Designing a nanobody against a RimJ/RimL family N-acetyltransferase

Target, a RimJ/RimL family protein N-acetyltransferase from Micrococcales: MADTLRAWSANADSTGVGFAVSPLGGDDLIGHVAFYGVNPVIRAATLGVMLGPDHVGLGYGADAVSTIVRYGFLEFGLNRIDLSVWAFNTRAIRTYEKTGFTREGRRRETVFHDGEFHDEILMSILAREWRDRS

Starting nanobody, numbered sequentially rather than by an antibody scheme: QVQLQESGGGLVQAGGSLRLSCTYSGQTLFIVFTGWFRQAPGKERETVATIGIFSGKTQYADAVKGRFTISRDNAKDTVYLEMNSLKPEDTAVYYCASAVLDPGLRFKFNWGQGTQVTVSS

Here is the predicted structure of the unmutated complex.
């Protein structure tokens, strides 16, 4: 559902998006990224991704995440990128695992959705792990 | 900046084949996916085929499934569209475009100039 998509930091391929034109900024814009919670001492940031609805990018979530991670390590010099994902979003979790994220924790009942409480899965990737996969 | 150069268009008889090429250069490290799009006179631009850079996943418009094949050669920074069993309704300007993560942390399309494909009956 659209609300679930917007609440996730990994919006890619969780809904039907895919047309070249984005409502966010004209014909050539298809989405954006946020790195937040930046800690310059350990060079860490939390990843957020928003892809607009009806993009031709539908089904390219792993490609988008892989590119974002590369940008974070190569251009921002990060050592660590982390995120949280709702535990019931198994497709997003698998996408993050395919792109190199490791599960590192579980926060109990931090999400309320459709009248039920759900856990969040904490995931991260370190620069050395990314380089070893390259 | 990513620059895209299409080639391989031309005039072909119905039932014939063409191979389009799209070569990209410049800051290519942050391409997410690349695709072919087409626009016939008086019609809206439509997606023909796309391919993901990390996954290799391909997607096709229904009108071209089974006739067109998108592929890429990473060593040459080139994406191909093999077009077989061409029909007059495939006549259009074909554009290559790449979805790229830019320095402003936005995913944007970069477009090529287009190459004309004309299919005569």
């Amino acid at each position: 559902m659209a609300d679930t998509l917007r609440a996730w930091s990994a919006n890619a391929d969780s809904t039907g998006v895919g047309f070249a034109v984005s409502p966010l900024g004209g014909d050539d814009l298809i989405g954006h990224v946020a790195f937040y919670g930046v800690n310059p001492v350990i060079r860490a940031a939390t990843l957020g991704v928003m892809l607009g609805p009806d993009h031709v990018g539908l089904g390219y979530g792993a490609d988008a995440v892989s590119t974002i991670v590369r940008y974070g390590f190569l251009e921002f010099g990060l050592n660590r990128i982390d995120l949280s994902v709702w535990a019931f979003n198994t497709r997003a979790i698998r996408t993050y695992e395919k792109t190199g994220f490791t599960r590192e924790g579980r926060r109990r009942e931090t999400v309320f959705h459709d009248g039920e409480f759900h856990d969040e899965i904490l995931m991260s990737i370190l620069a050395r792990e990314w380089r070893d996969r390259s | 900046q990513v620059q895209l150069q299409e080639s391989g268009g031309g005039l072909v008889q119905a039932g014939g084949s063409l191979r389009l090429s799209c070569t990209y250069s410049g800051q290519t490290l942050f391409i997410v996916f690349t695709g072919w799009f087409r626009q016939a006179p008086g019609k809206e631009r439509e997606t023909v085929a796309t391919i993901g850079i990390f996954s290799g996943k391909t997607q096709y418009a229904d009108a071209v499934k089974g006739r067109f094949t998108i592929s890429r050669d990473n060593a040459k920074d080139t994406v191909y569209l093999e077009m077989n069993s061409l029909k007059p309704e495939d006549t259009a300007v074909y554009y290559c475009a790449s979805a790229v993560l830019d320095p402003g942390l936005r995913f944007k399309f970069n477009w090529g100039q287009g190459t004309q494909v004309t299919v005569s009956s």

Every structure and binding outcome here is a computational prediction, and none comes from an assay.

1. Q: The binder's CDR3 takes L to I at position 101 and L to A at position 105. L101 rests on the target's T67, I68 and Y71, and L105 on its V33, Y71 and F76. How would this design fare against the parent sequence, the best so far? A: Likely worse. Both positions lose target Y71, A105 also loses F76, and the pose shifts, taking binder F30 off target T67, R70 and E75. The leucines probably anchor the loop together, but their effects cannot be separated.

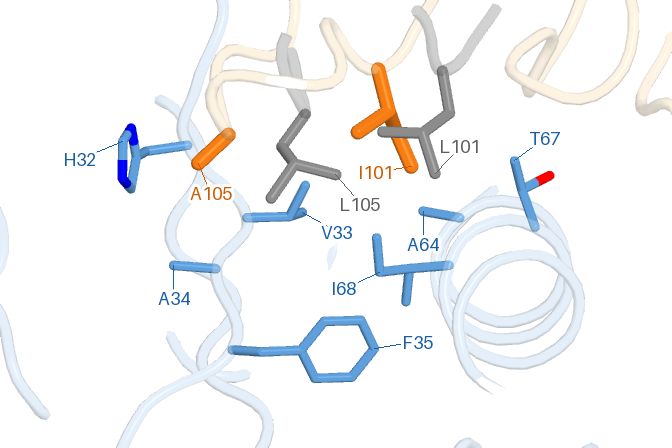
L to I at 101 and L to A at 105 near target V33, A34, T67 and I68, with old side chains gray, new ones orange and target residues blue. Dashes in these pictures mark polar contacts in a single prediction; the text counts only contacts that most of the models share.

2. Q: In CDR1, F33 lies against the target's I30, V56, G57 and Y60. Does F to A at position 33 reduce predicted affinity? A: Yes, predicted affinity decreases. A33 touches target Y60 and F19 but loses the rest. A methyl group probably cannot cover this hydrophobic patch as the ring does.

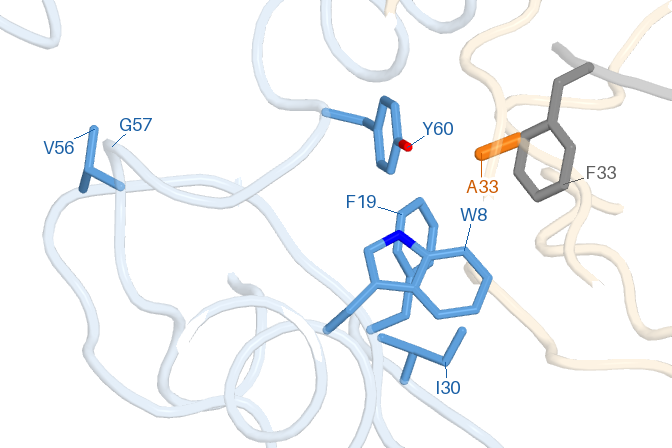
F to A at 33, with target F19, I30, V56, G57 and Y60.

3. Q: T50 in CDR2 touches the target's Y60 and hydrogen-bonds to it through both backbone and side chain. Does T to F at position 50 raise modelled binding? A: It doesn't; predicted binding falls. F50 keeps the packing and the backbone bond but has no hydroxyl for the side-chain bond. That loss, perhaps with crowding by the ring, seems to outweigh a new bond from binder W111 to target D28.

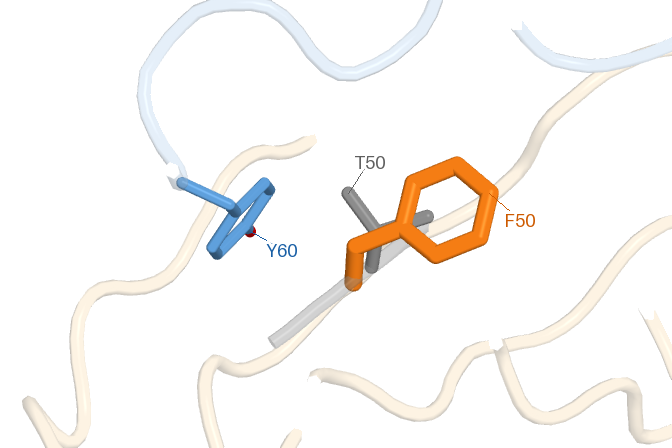
T to F at 50, beside target Y60.

4. Q: I53 in CDR2 meets the target through a backbone hydrogen bond to D63. A design with I to N at position 53 is expected to bind about as well as the parent sequence: true or false? A: False; it is predicted to bind better and becomes the parent sequence. N53 keeps the same bond and adds no contact, so the contacts do not explain the gain. Asparagine may suit the loop's shape or its polar surroundings better.

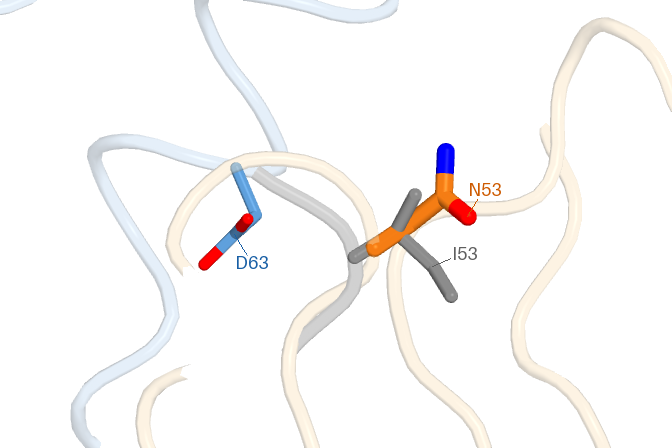
I to N at 53, beside target D63.

5. Q: V32 in CDR1 sits on D63, A64 and T67 of a target helix, while T58 in CDR2 only grazes target Y60. Is weaker binding predicted for V to T at position 32 with T to Y at position 58? A: Yes, weaker binding is predicted. T32 stays on D63 and A64 and hydrogen-bonds to T67, while Y58 remains peripheral. Partly burying a hydroxyl may cost more than its bond returns, though either substitution could be responsible.

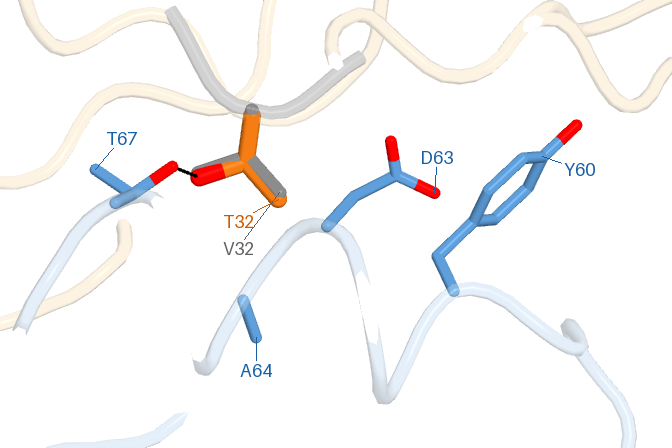
V to T at 32, with target Y60, D63, A64 and T67.

6. Q: In CDR3, D102 skims the target's Y71, and F109 rests on target D28 and I30, bonding backbone to backbone with D28. Does D to A at position 102 with F to V at position 109 weaken or strengthen the modelled association? A: Neither, in the prediction, so the parent sequence stays. A102 remains marginal, and V109 trades the old contacts, bond included, for target L24. This end of the loop appears to tolerate rearrangement.

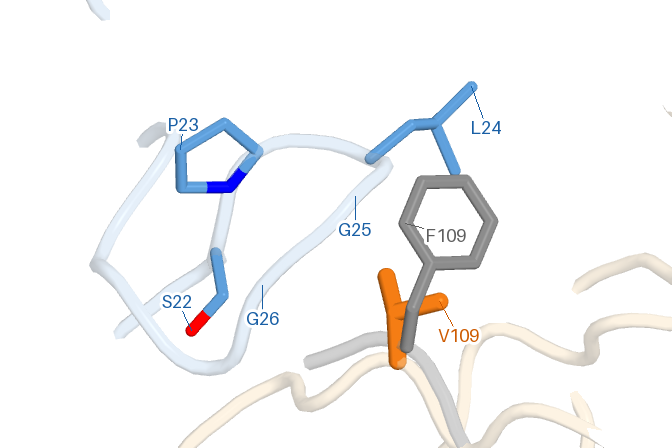
F to V at 109, with the old binder overlaid on the new pose near target S22 to G26.

7. Q: Q59 in CDR2 touches the target's Y60 and hydrogen-bonds to the backbone of its L58, and F109 lies on target D28 and I30. How would Q to M at position 59 with F to V at position 109 fare? A: Likely on par with the parent sequence, which is retained. M59 keeps Y60 without the hydrogen bond, and V109 keeps only the backbone bond to D28. Neither original side chain looks essential, unless the effects cancel.

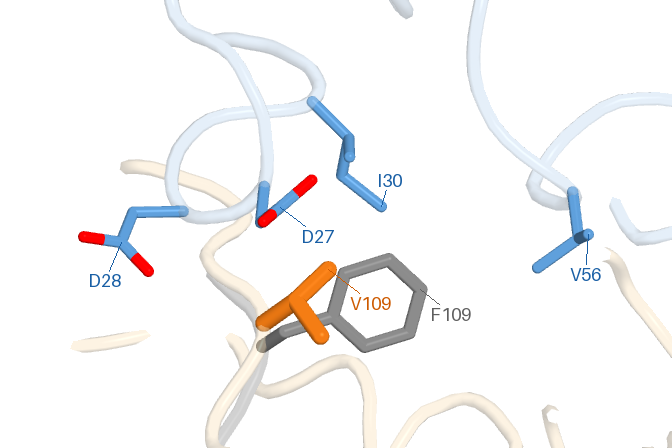
F to V at 109, with target D27, D28, I30 and V56.

8. Q: In the model of the parent sequence, which now carries N53, F33 packs only against the target's Y60. Does F to A at position 33 reduce predicted affinity in this background? A: Yes, computed affinity drops again. A33 still touches Y60, so the contacts alone do not show why. The ring may bury more surface or support the neighbouring binder loops.

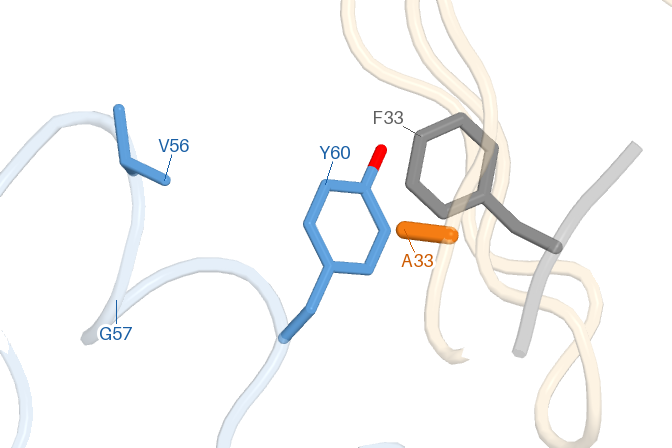
F to A at 33, with target V56, G57 and Y60.

9. Q: F109 leans on the target's D28 and I30 and pairs with the D28 backbone. Does F to W at position 109 raise computed binding? A: It doesn't; predicted binding is flat, and the substitution is dropped. W109 keeps those contacts and also reaches target V56. Together with the valine designs, this suggests that side-chain size matters little here.

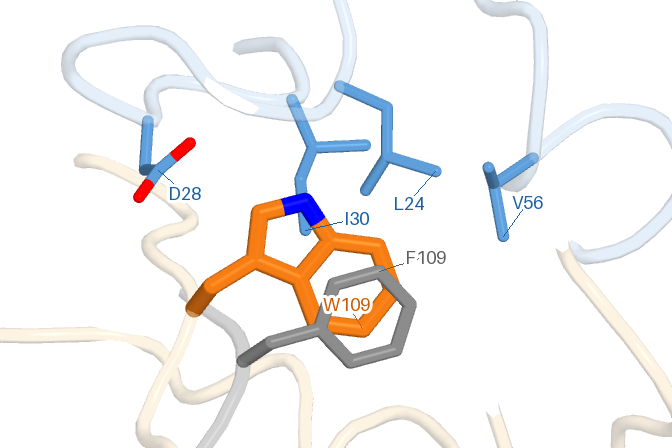
F to W at 109, with target L24, D28, I30 and V56.

10. Q: D102 hardly reaches the target's Y71. A design with D to N at position 102 is expected to bind about as well as the parent sequence: true or false? A: True, by prediction, and the parent sequence stands. N102 is just as marginal. As with alanine, removing the charge does little, probably because it has no target partner.

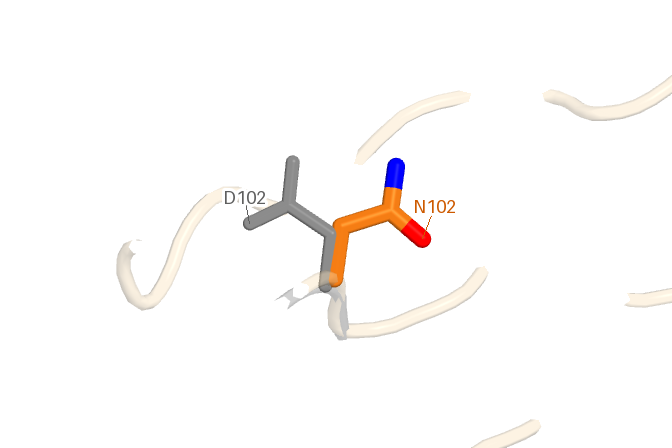
D to N at 102, with no target residue close enough to draw.

11. Q: V32 fits against the target's D63, A64 and T67. Is weaker binding expected from V to I at position 32? A: No, comparable binding is expected, and valine stays. I32 touches the same residues, so its extra carbon seems to find nothing useful.

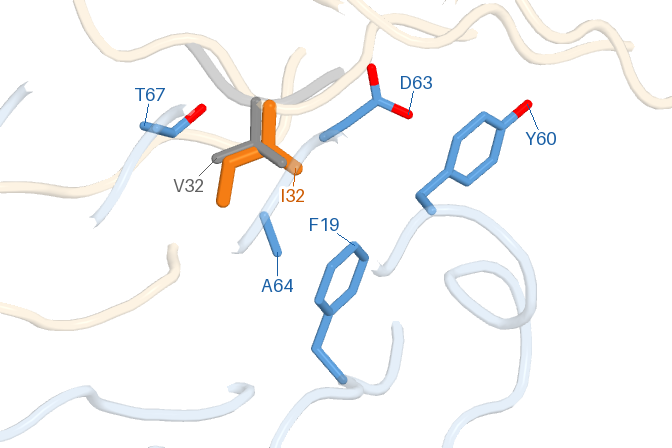
V to I at 32, with target F19, Y60, D63, A64 and T67.

12. Q: F54 in CDR2 contacts the target's D63 and S66, with a backbone bond to D63. F107 in CDR3 pairs with the target backbone at I30 and G31 and packs against I30, G31, L51 and A64. Does F to P at position 54 with F to Y at position 107 weaken or strengthen the modelled association? A: It is predicted to weaken it. P54 loses S66 and, having no backbone NH, the bond to D63. Y107 keeps its backbone pairing and most of its packing. Proline is a plausible cause, but a hydroxyl in a hydrophobic spot could also hurt.

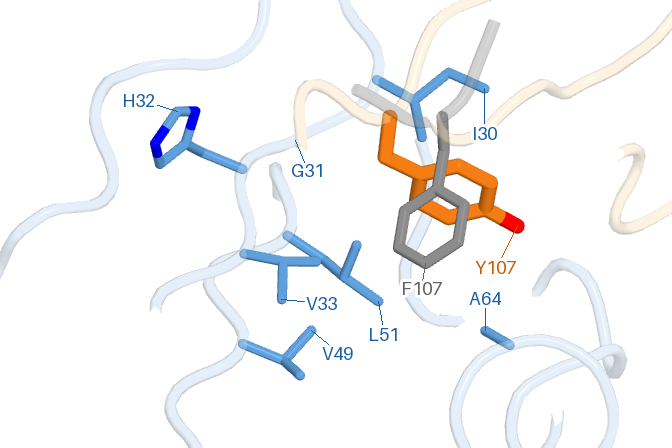
F to Y at 107, with target I30, G31, V33, L51 and A64.

13. Q: With V32 still against the target's D63, A64 and T67, how would V to A at position 32 fare? A: Likely better, and this design becomes the parent sequence. A32 touches only D63, while binder F107 gains target T67 and loses L51. Valine, isoleucine and threonine all branch next to the backbone, and removing that branch may let the binder settle more comfortably on the helix.

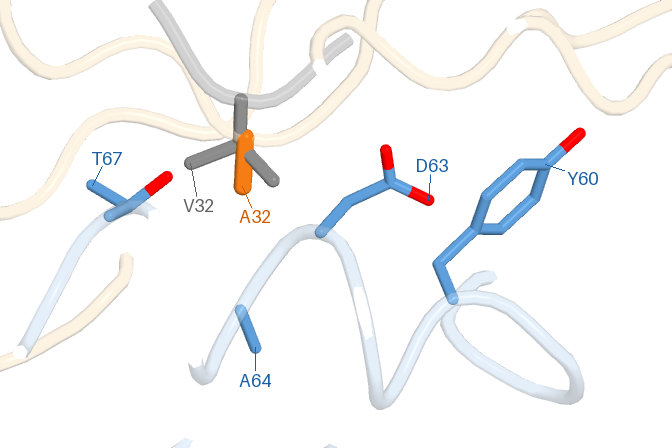
V to A at 32, with target Y60, D63, A64 and T67.

14. Q: F54 now lies among the target's A62, D63, S66 and T99. Does F to N at position 54 reduce predicted affinity? A: Yes, modelled affinity decreases. N54 keeps the backbone bond to D63 and adds a hydrogen bond to S66, but loses A62 and T99. The ring's broad packing seems worth more than a polar bond, which also fits the proline design.

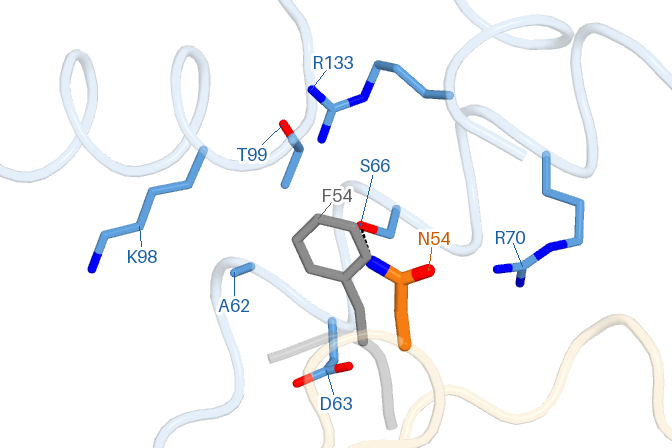
F to N at 54, with target A62, D63, S66 and T99.

15. Q: G52 in CDR2 brushes the target's Y60 and D63, and P103 in CDR3 brushes its Y71. Does G to S at position 52 with P to W at position 103 raise modelled binding? A: It doesn't; predicted binding falls sharply. The complex cannot be modelled reliably, so there are no new contacts to interpret. Glycine and proline often set a loop's shape, and losing either might disrupt the fit.

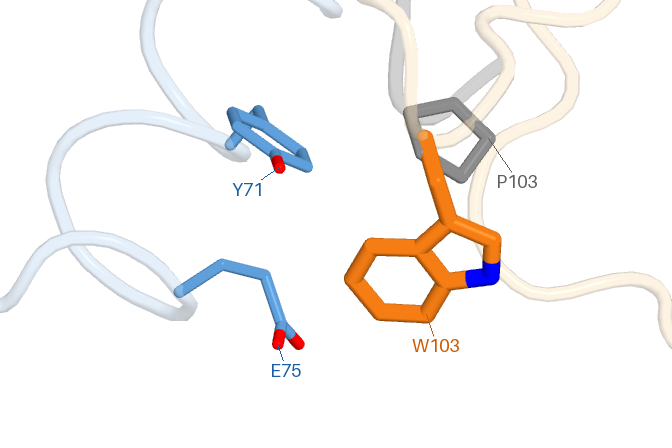
P to W at 103, with target Y71 and E75.

16. Q: N53 makes a backbone bond to the target's D63, and L101 covers target T67, I68 and Y71. A design with N to Y at position 53 and L to V at position 101 is expected to bind about as well as the parent sequence: true or false? A: False; it is predicted to bind far worse. Y53 loses the bond, V101 reaches only Y71, and binder F54 slips off target A62 and T99. Both loops seem to lose their seating, and neither substitution can be singled out.

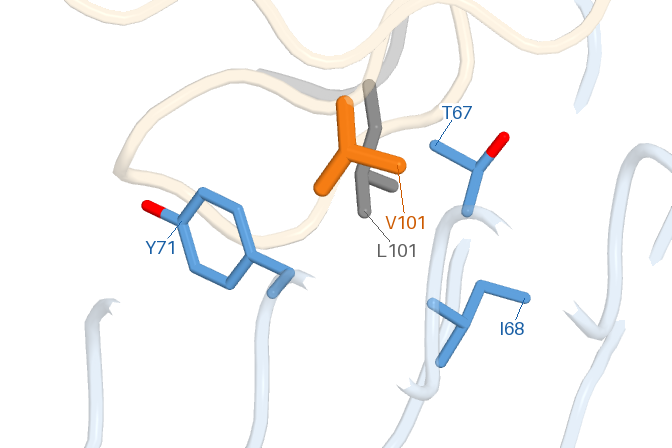
L to V at 101, with target T67, I68 and Y71.

17. Q: F30 in CDR1 rests on the target's R70, Y71 and E75, while N110 in CDR3 has no lasting target contact. Is weaker binding predicted for F to Y at position 30 with N to S at position 110? A: No, better binding is predicted, and both substitutions enter the parent sequence. Y30 keeps the ring's contacts, adds target T67 and hydrogen-bonds to E75, while binder F54 gains target K98. The new hydroxyl is a plausible reason, although S110, still without steady contact, could help indirectly.

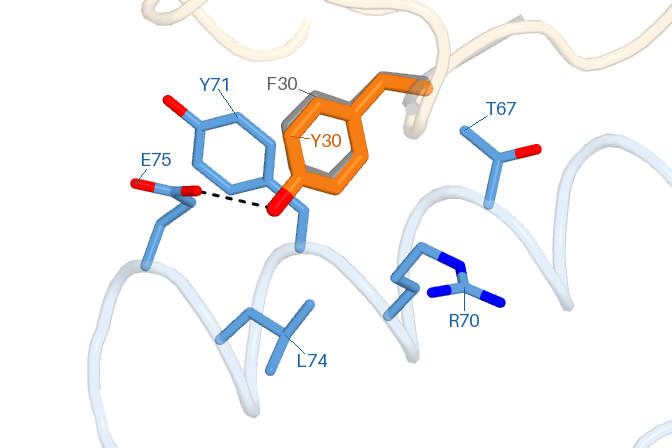
F to Y at 30, with target T67, R70, Y71 and E75.

18. Q: Y30 spans the target's T67, R70, Y71 and E75 and bonds to E75. Does Y to N at position 30 weaken or strengthen the predicted association? A: The model says it weakens it, so tyrosine stays. N30 bonds to R70 and touches Y71 but loses T67 and E75, and binder F54 loses target A62, K98 and T99. A short amide probably cannot replace a ring lying along this helix.

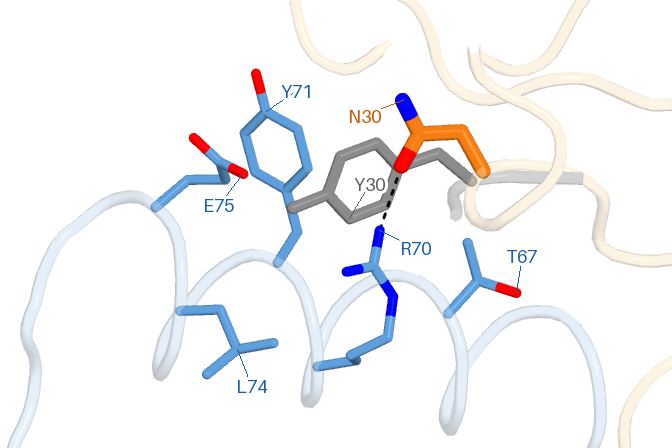
Y to N at 30, with target T67, R70, Y71 and E75.

The best design overall is design 17, which carries Y30, A32, N53 and S110. It is predicted to bind far better than the starting nanobody, with a confidently modelled interface.

Final sequence: QVQLQESGGGLVQAGGSLRLSCTYSGQTLYIAFTGWFRQAPGKERETVATIGNFSGKTQYADAVKGRFTISRDNAKDTVYLEMNSLKPEDTAVYYCASAVLDPGLRFKFSWGQGTQVTVSS

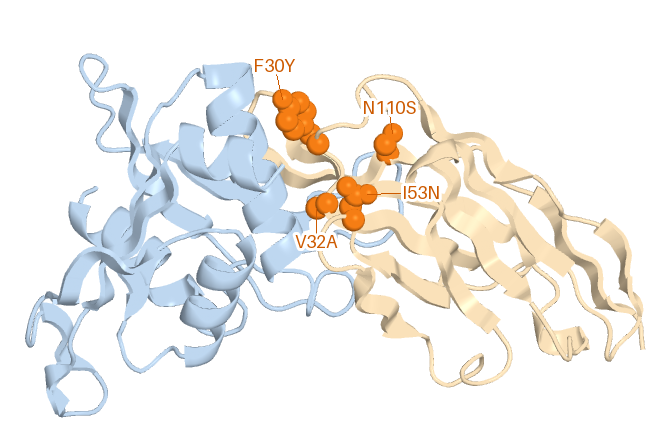
The final complex, with the target pale blue, the binder pale orange and the side chains that differ from the start as orange spheres.

What does this target want from a binder? Along its helix from A62 to F76, the predictions favor aromatic rings at binder positions 30 and 54, with tyrosine at 30 able to reach target E75. They favor a small alanine at 32, asparagine at 53, and a CDR2 backbone that can bond to target D63. Around target Y60, they favor phenylalanine at binder position 33 and threonine at 50. In CDR3, binder L101 and L105 cover target I68, Y71 and F76, while the backbones of L105 and F107 pair with the target strand from I30 to V33.

Binder positions 102 and 109, and probably 59, appear tolerant. The predictions argue against shrinking the rings at 30, 33 and 54, even in exchange for a hydrogen bond, and against a ring at 50. They also suggest keeping G52, P103, F107 and both leucines, though those were changed only in paired substitutions.